Side-chain changes at a nanobody's interface with a radical SAM protein

The surface covered by the binder was made largely of loops, bordered by helices and a few strand residues, and it mixed aromatic and aliphatic side chains with polar ones. It belonged to a radical SAM protein, possibly a single domain of it, from an unclassified member of Candidatus Margulisiibacteriota. The binder was a nanobody of 117 residues. All structures and outcomes were computed, so each statement about binding is a prediction rather than a measurement.

Target sequence: MNTIAYIIKNNLYLNITNSCSNDCTFCIRQKPHAFNDEFELWLDHEPSEVEILTSIKQPETFDEIVFCGYGEPLTRLAMVKSVAKYLKNKGCMIRVDTNGTSNLIHKKNIVPELVGLVDTVSISLNAHNAELYSELCCPKFGIKTFEEVLKFARLCKKLLPRTQLTVVEFPKVDIPACQKIADDIGVTLKIRRYYEEDYAGFK

Starting nanobody sequence: QVQLQESGGGLVQAGGSLRLSCAASGSLSGLNIVGWYRQAPGKQRELVAVIINRVIEYADSVKGRFTISRDNAKNTVYLQMDSLRPEDTAVYYCNAGYLFLPFLNYWGQGTQVTVSS

Computed backbone of the complex, before any changes:
């Protein structure tokens, strides 16, 4: 079962790729199943534009349409732009949840290409320094990734309507330091627990 | 439905050891966060140990006594508990989830650990 579109509360989420720039030691090119059997995020193939658009029902009724899934959505930049353009023409609000490495992936500044298409970018900060980031996120681009994520966040703040950083609350993470990073960039910090009791509603 | 099932709990004398196991009915290999939590009667659930990718953290109360590990080939997470104390008595829960999708995480049903003085 392939889950391209899924609903959480009042948002529609689009899961469009398994590809990711962070090296998860638990995902060693095997096809892991998601833990929710009503809801499998690992894709058997990368969905075509037609498959993605066909999975979207009444998109204008949601608060946001969010590019977020098993992989990093901005690896498929052209697809994100095409689908977002369709959704913007329907009056939708678009968010991208990203690990913030897209400029490393594409070897250029791609943020201008999101202008007019993406209303909110939510960037996974997850650490207060490069050393912890590398331990937690296992970036394929190595230790320099953390600073590149911060540069990406600053570019998004400059060019896009809303930018936020996220962090998973975890004892080793210095939350006040993460808040200072967000404040220095001028964006909000969303703090998430590493478990959510409310998640049981995905059954 | 993917389920987590804990085992290995029981009654043990203070100073003893237990090894908890958490078996998954699906693959754990895509789950970046795995951990053990415990809940004593009348108290809130608290973190015991967690693995986030390459990072391992322990609650201060168990550091040096407990060791978390995982075996992806067996789809299993372990908690080795040494030098057990009566205050370690609790129901121990396994949890697994995703770093970048924190709203997707799962809990086991729990296993009782009782440490007698």
């Amino acid at each position: 079962m392939n889950t391209i579109a899924y609903i959480i509360k009042n948002n529609l989420y689009l899961n469009i790729t398994n590809s990711c720039s962070n090296d998860c030691t638990f995902c060693i090119r095997q096809k892991p199943h998601a833990f929710n059997d009503e809801f499998e995020l690992w894709l058997d193939h990368e969905p075509s534009e037609v498959e993605i658009l066909t999975s979207i029902k009444q998109p204008e009724t949601f608060d946001e349409i969010v590019f977020c899934g098993y992989g990093e959505p901005l690896t498929r930049l052209a697809m994100v732009k095409s689908v977002a353009k369709y959704l913007k023409n329907k009056g939708c609000m678009i968010r991208v949840d990203t690990n913030g490495t897209s400029n490393l992936i594409h070897k250029k500044n791609i943020v201008p290409e999101l202008v007019g298409l993406v209303d909110t970018v939510s960037i996974s900060l997850n650490a207060h320094n490069a050393e912890l980031y590398s331990e937690l996120c296992c970036p394929k681009f190595g230790i320099k990734t953390f600073e590149e994520v911060l540069k990406f966040a600053r570019l998004c703040k400059k060019l896009l309507p809303r930018t936020q950083l996220t962090v998973v609350e975890f004892p080793k993470v210095d939350i006040p330091a993460c808040q200072k990073i967000a404040d220095d960039i001028g964006v909000t910090l969303k703090i998430r627990r590493y478990y959510e009791e409310d998640y049981a509603g995905f059954k | 439905q993917v389920q987590l099932q804990e085992s290995g709990g029981g009654l043990v004398q203070a100073g003893g050891s237990l090894r908890l196991s958490c078996a998954a009915s699906g693959s754990l290999s895509g789950l970046n966060i795995v951990g053990w939590y415990r809940q004593a009667p009348g108290k809130q659930r608290e973190l015991v140990a967690v693995i986030i990718n390459r990072v391992i953290e322990y609650a201060d109360s168990v550091k040096g006594r407990f060791t978390i590990s995982r075996d992806n080939a067996k789809n299993t997470v372990y908690l080795q508990m040494d030098s057990l104390r009566p205050e370690d008595t609790a129901v121990y829960y396994c949890n697994a989830g995703y770093l970048f999708l924190p709203f997707l995480n799962y809990w086991g049903q729990g296993t009782q650990v009782t440490v007698s003085s």

Residues were numbered sequentially along each chain, without an antibody numbering scheme. Each design was made from, and compared with, the best one so far, called the parent.

As far as predicted binding went, I52L in CDR2 was detrimental. The parent's isoleucine had rested against target L136 and F170, whereas the leucine variant could not be placed reliably on the target. Since the two side chains are alike in size and hydrophobicity, shape probably mattered here. The parent was kept.

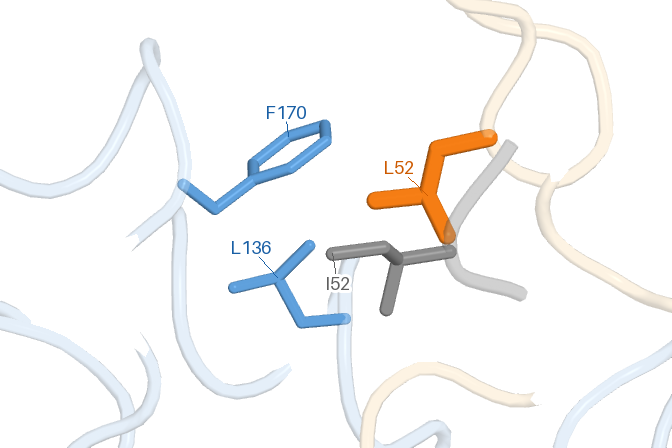
The I52L change beside target L136 and F170, with the old side chain in gray, the new one in orange and target residues in blue. In every panel, a dashed line is a polar contact in that particular model; the text counts only contacts that most of the models share.

According to the prediction, the N105Q variant bound far better than the parent. In CDR3, the asparagine had only grazed target Y194, Y195 and E196. Glutamine hydrogen-bonded to the backbone of target Y194 and lay against Y194 and Y199, suggesting that one extra methylene brought the amide within reach. Elsewhere, binder R54 gained a backbone hydrogen bond with target E135, and binder N95 replaced binder Y37 as a hydrogen-bond partner of target Y194. N105Q was carried forward.

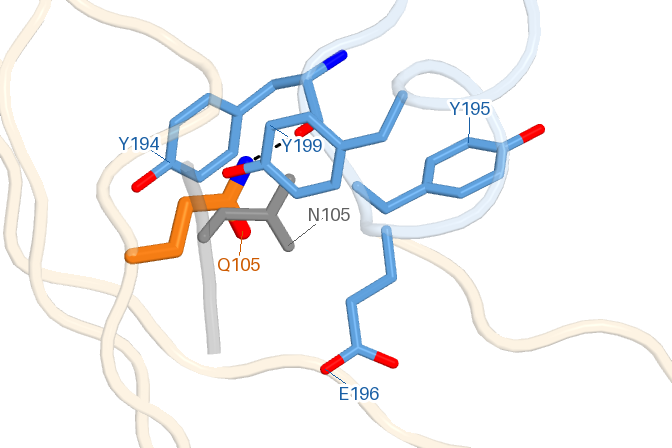
The N105Q change with target Y194, Y195, E196 and Y199.

Modelled binding after I52V appeared reduced. Valine still touched target L136 and F170, but nearby binder R54 lost both its packing and its backbone hydrogen bond with target E135. The cost may therefore have come from how CDR2 sat in this parent, and isoleucine stayed.

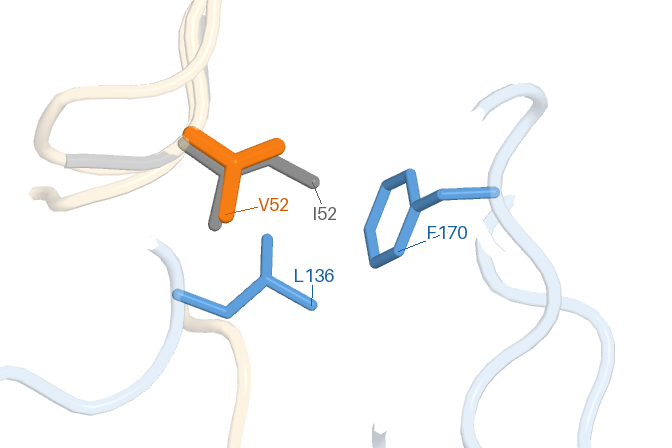
The I52V change with target L136 and F170.

Under N32A and Q105N together, predicted binding was worse. Position 32 in CDR1 had no steady target contact before or after. The return to asparagine at 105 gave up the hydrogen bond to the backbone of target Y194, leaving only glancing contacts, and the nanobody shifted. Given the earlier result for N105Q alone, the reversal was the likelier cause. Neither change was kept.

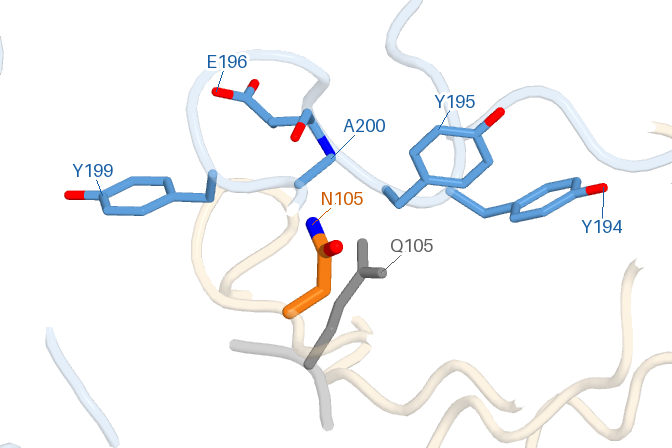
The Q105N change with target Y194, Y195, E196, Y199 and A200.

For computed binding, the CDR3 pair G97S and L101F was strongly detrimental. In the parent, G97 had brushed target Y194 and L101 had lain against target G69. The variant had no dependable placement and was dropped. Both changes added bulk, so crowding was plausible, but it could not be assigned to either.

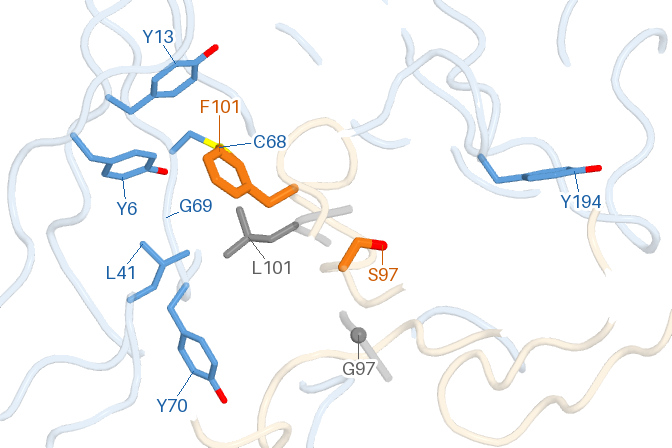
The L101F and G97S changes with target Y6, L41, C68, G69, Y70 and Y194.

The I33A variant was predicted to bind far worse than the parent. This CDR1 isoleucine had spanned target F170 and Y194, and without it no convincing complex emerged. A lone methyl group was presumably too small to fill the hydrophobic space between the two aromatic residues. I33 was retained.

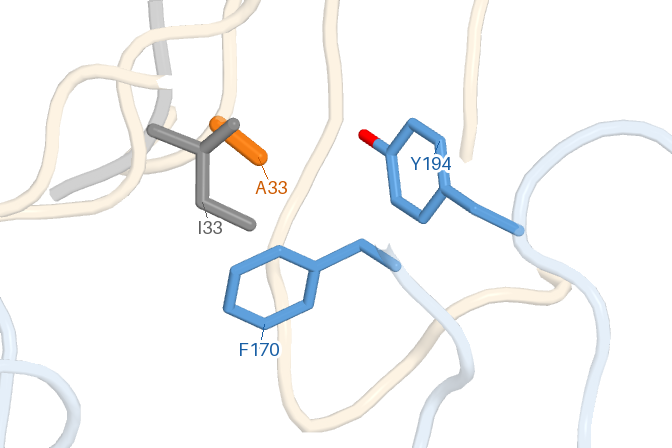
The I33A change with target F170 and Y194.

After G30D and F100L, modelled binding appeared greatly reduced. Binder G30 in CDR1 had skimmed target I28 and Y70, while binder F100 in CDR3 had pressed against target N22 and C137. The variant's position was uncertain, so the cost of adding a charge could not be separated from that of losing a flat ring. The parent stood.

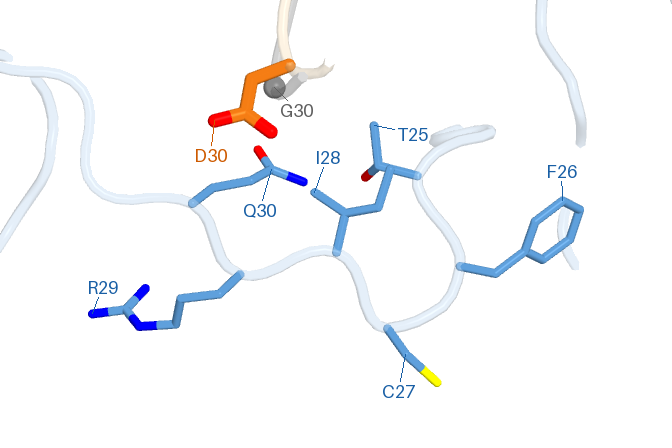
The G30D change with the target stretch from T25 to Q30.

With I33L and F100A, binding was expected to be far worse. These changes reshaped the side chain that met target F170 and Y194 and removed the ring that met target N22 and C137. No reliable arrangement was found, and both were discarded. Each design that replaced F100 had thus fared badly, although neither tested it alone.

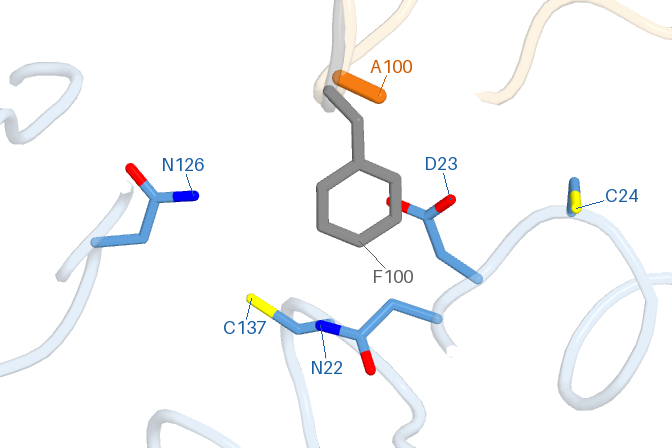
The F100A change with target N22, D23, C24, N126 and C137.

In terms of predicted binding, L99S was highly detrimental. The CDR3 leucine had sat against target L136 and V168, two aliphatic side chains well matched to its own. Small, polar serine probably could not replace that packing, and the variant found no well-defined position on the target. Leucine remained.

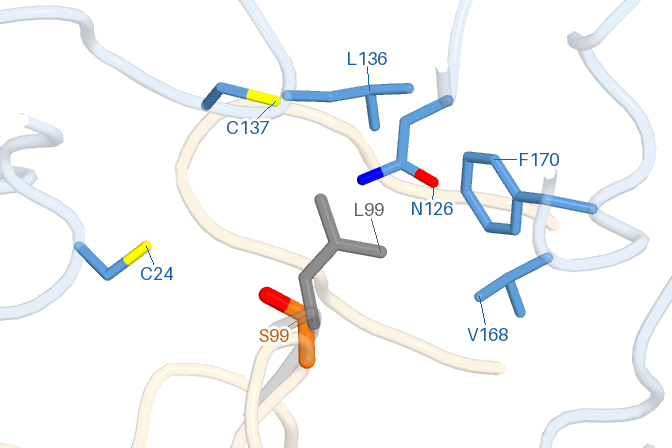
The L99S change with target N126, L136, C137, V168 and F170.

By the prediction, the variant with N53G and E57S in CDR2 bound better than the parent. N53 had touched target C24, L136 and C138 and hydrogen-bonded to the L136 backbone, whereas glycine scarcely reached the target. Serine at 57 kept the glutamate's contact with target P171 but not with K172, which instead formed a hydrogen bond with the backbone of binder I56. The contacts lost at the changed positions did not explain the gain, though a more flexible loop may have settled more comfortably. Both changes entered the parent, with their separate effects unknown.

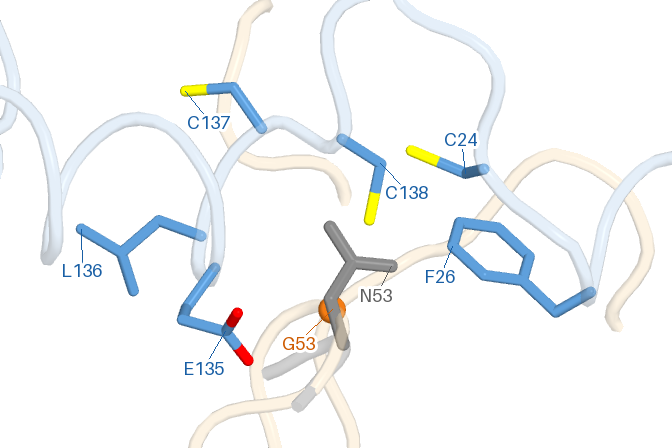
The N53G change with target C24, E135, L136 and C138.

Computed binding after S29M and G97T appeared sharply reduced. Methionine in CDR1, like the serine before it, made only marginal contact. Threonine lost the hydrogen bond that the G97 backbone made to target Y194 in this parent. Binder N95 also let go of target Y194, and binder I33 of target F170. A branched side chain at 97 may have disturbed this cluster, but that change was not isolated. Neither was kept.

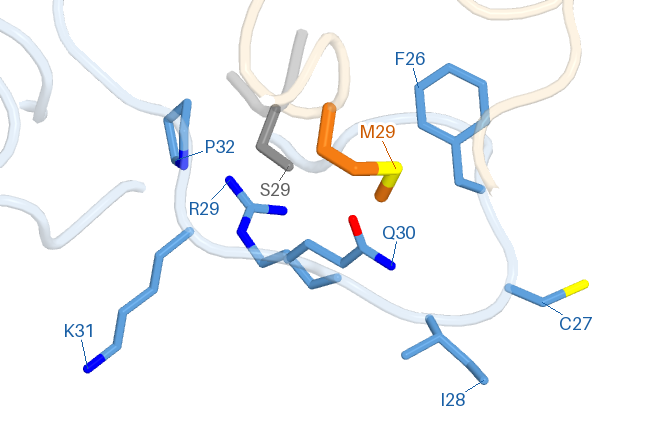
The S29M change with the target stretch from F26 to P32.

Under A96I, predicted binding was essentially unaffected. Alanine and isoleucine alike made only faint contact with target Y194, so the added bulk in CDR3 apparently found little to pack against. The parent kept its alanine.

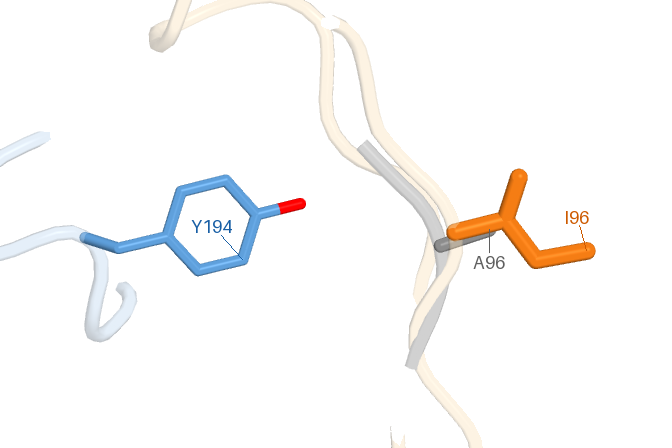
The A96I change with target Y194.

As far as modelled binding went, I52V, now made in the parent carrying G53 and S57, was beneficial. Valine again preserved the contacts with target L136 and F170, and binder L99 regained its contact with target L136. This time binder R54 lost no contact with target E135. The altered CDR2 may have accommodated the smaller side chain more easily, which would explain why one change had opposite effects in two parents. V52 was carried forward.

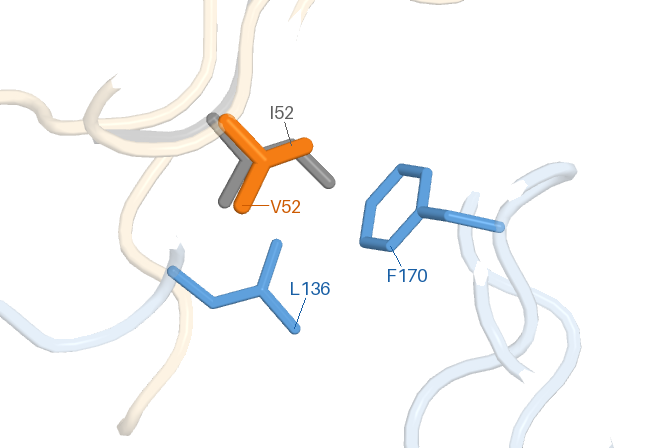
The I52V change beside target L136 and F170.

The variant with L31F and N95T was computed to bind better than the parent. In CDR1, leucine had lacked a steady partner, whereas phenylalanine met target F39 in an aromatic pairing. Threonine at 95 preserved the asparagine's hydrogen bond and packing with target Y194. The nanobody shifted, bringing binder Y98 against target F39, while target Y194 gained packing from binder Y37 and a hydrogen bond from the binder A96 backbone. Either change could have driven this, and both were adopted.

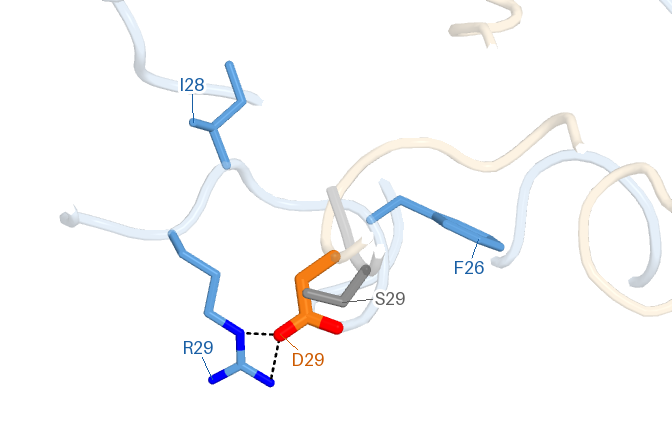
The S29D change with target F26, I28 and R29.

That shift came only after an intervening design, S29D alone, which had been made from the V52 parent before L31F and N95T were introduced. It was predicted to bind about as well as that parent. Serine had grazed target F26, C27 and I28, and aspartate only grazed target R29, with no salt bridge despite the opposite charges. S29D was not kept, so the parent carrying F31 and T95 still had serine at 29.

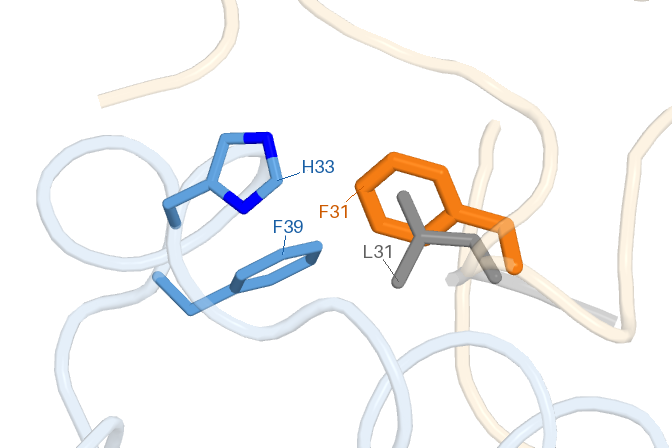
The L31F change with target H33 and F39.

Under S29D and Y98N, made in the parent carrying F31 and T95, predicted binding was worse. Position 29 stayed at the fringe, near target I28 and F35, but asparagine at 98 lost the tyrosine's packing against target F39. Binder S27 also lost its backbone hydrogen bond to target E38. Since S29D alone had been neutral, albeit in an earlier parent, the missing ring was the likelier cause. Both changes were dropped.

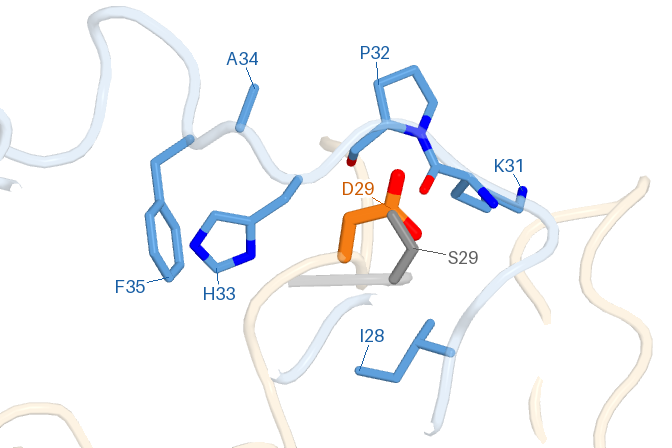
The S29D change with target I28, K31, P32, H33, A34 and F35.

The best design overall carried L31F, I52V, N53G, E57S, N95T and N105Q. Its interface was modelled with confidence, and it was predicted to bind far better than the starting nanobody.

Final nanobody sequence: QVQLQESGGGLVQAGGSLRLSCAASGSLSGFNIVGWYRQAPGKQRELVAVIVGRVISYADSVKGRFTISRDNAKNTVYLQMDSLRPEDTAVYYCTAGYLFLPFLQYWGQGTQVTVSS

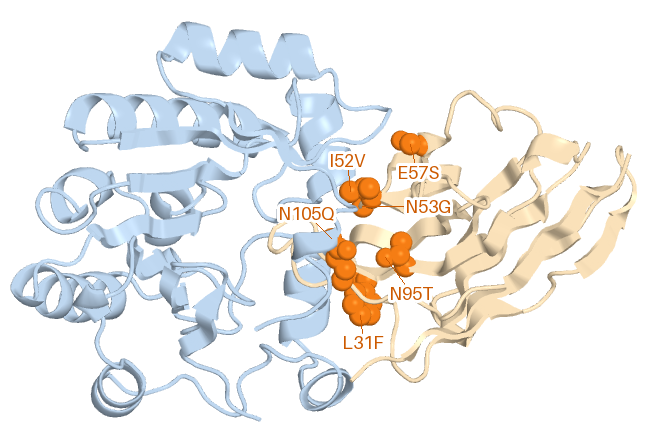
The whole final complex, with the target in pale blue, the binder in pale orange and the side chains that differ from the start as orange spheres.

The predictions favored a binder that surrounded target Y194, with glutamine at 105 reaching its backbone, a hydrogen-bonding side chain such as threonine at 95, and isoleucine at 33 bridging to target F170. They also favored leucine at 99 against target L136 and V168 and, on the evidence of paired changes only, phenylalanine at 100 against target N22 and C137 and aromatic rings at 31 and 98 against target F39. In CDR2 they preferred glycine at 53 and serine at 57 together, with a β-branched residue at 52 against target L136 and F170, where valine helped only alongside those two. Binder positions 29 and 96 offered no gain when changed alone. The predictions argued against shortening the binder's side chains at 33, 99 or 105, against leucine at 52 and, less certainly, against replacing G97 or giving up the rings at 98 and 100.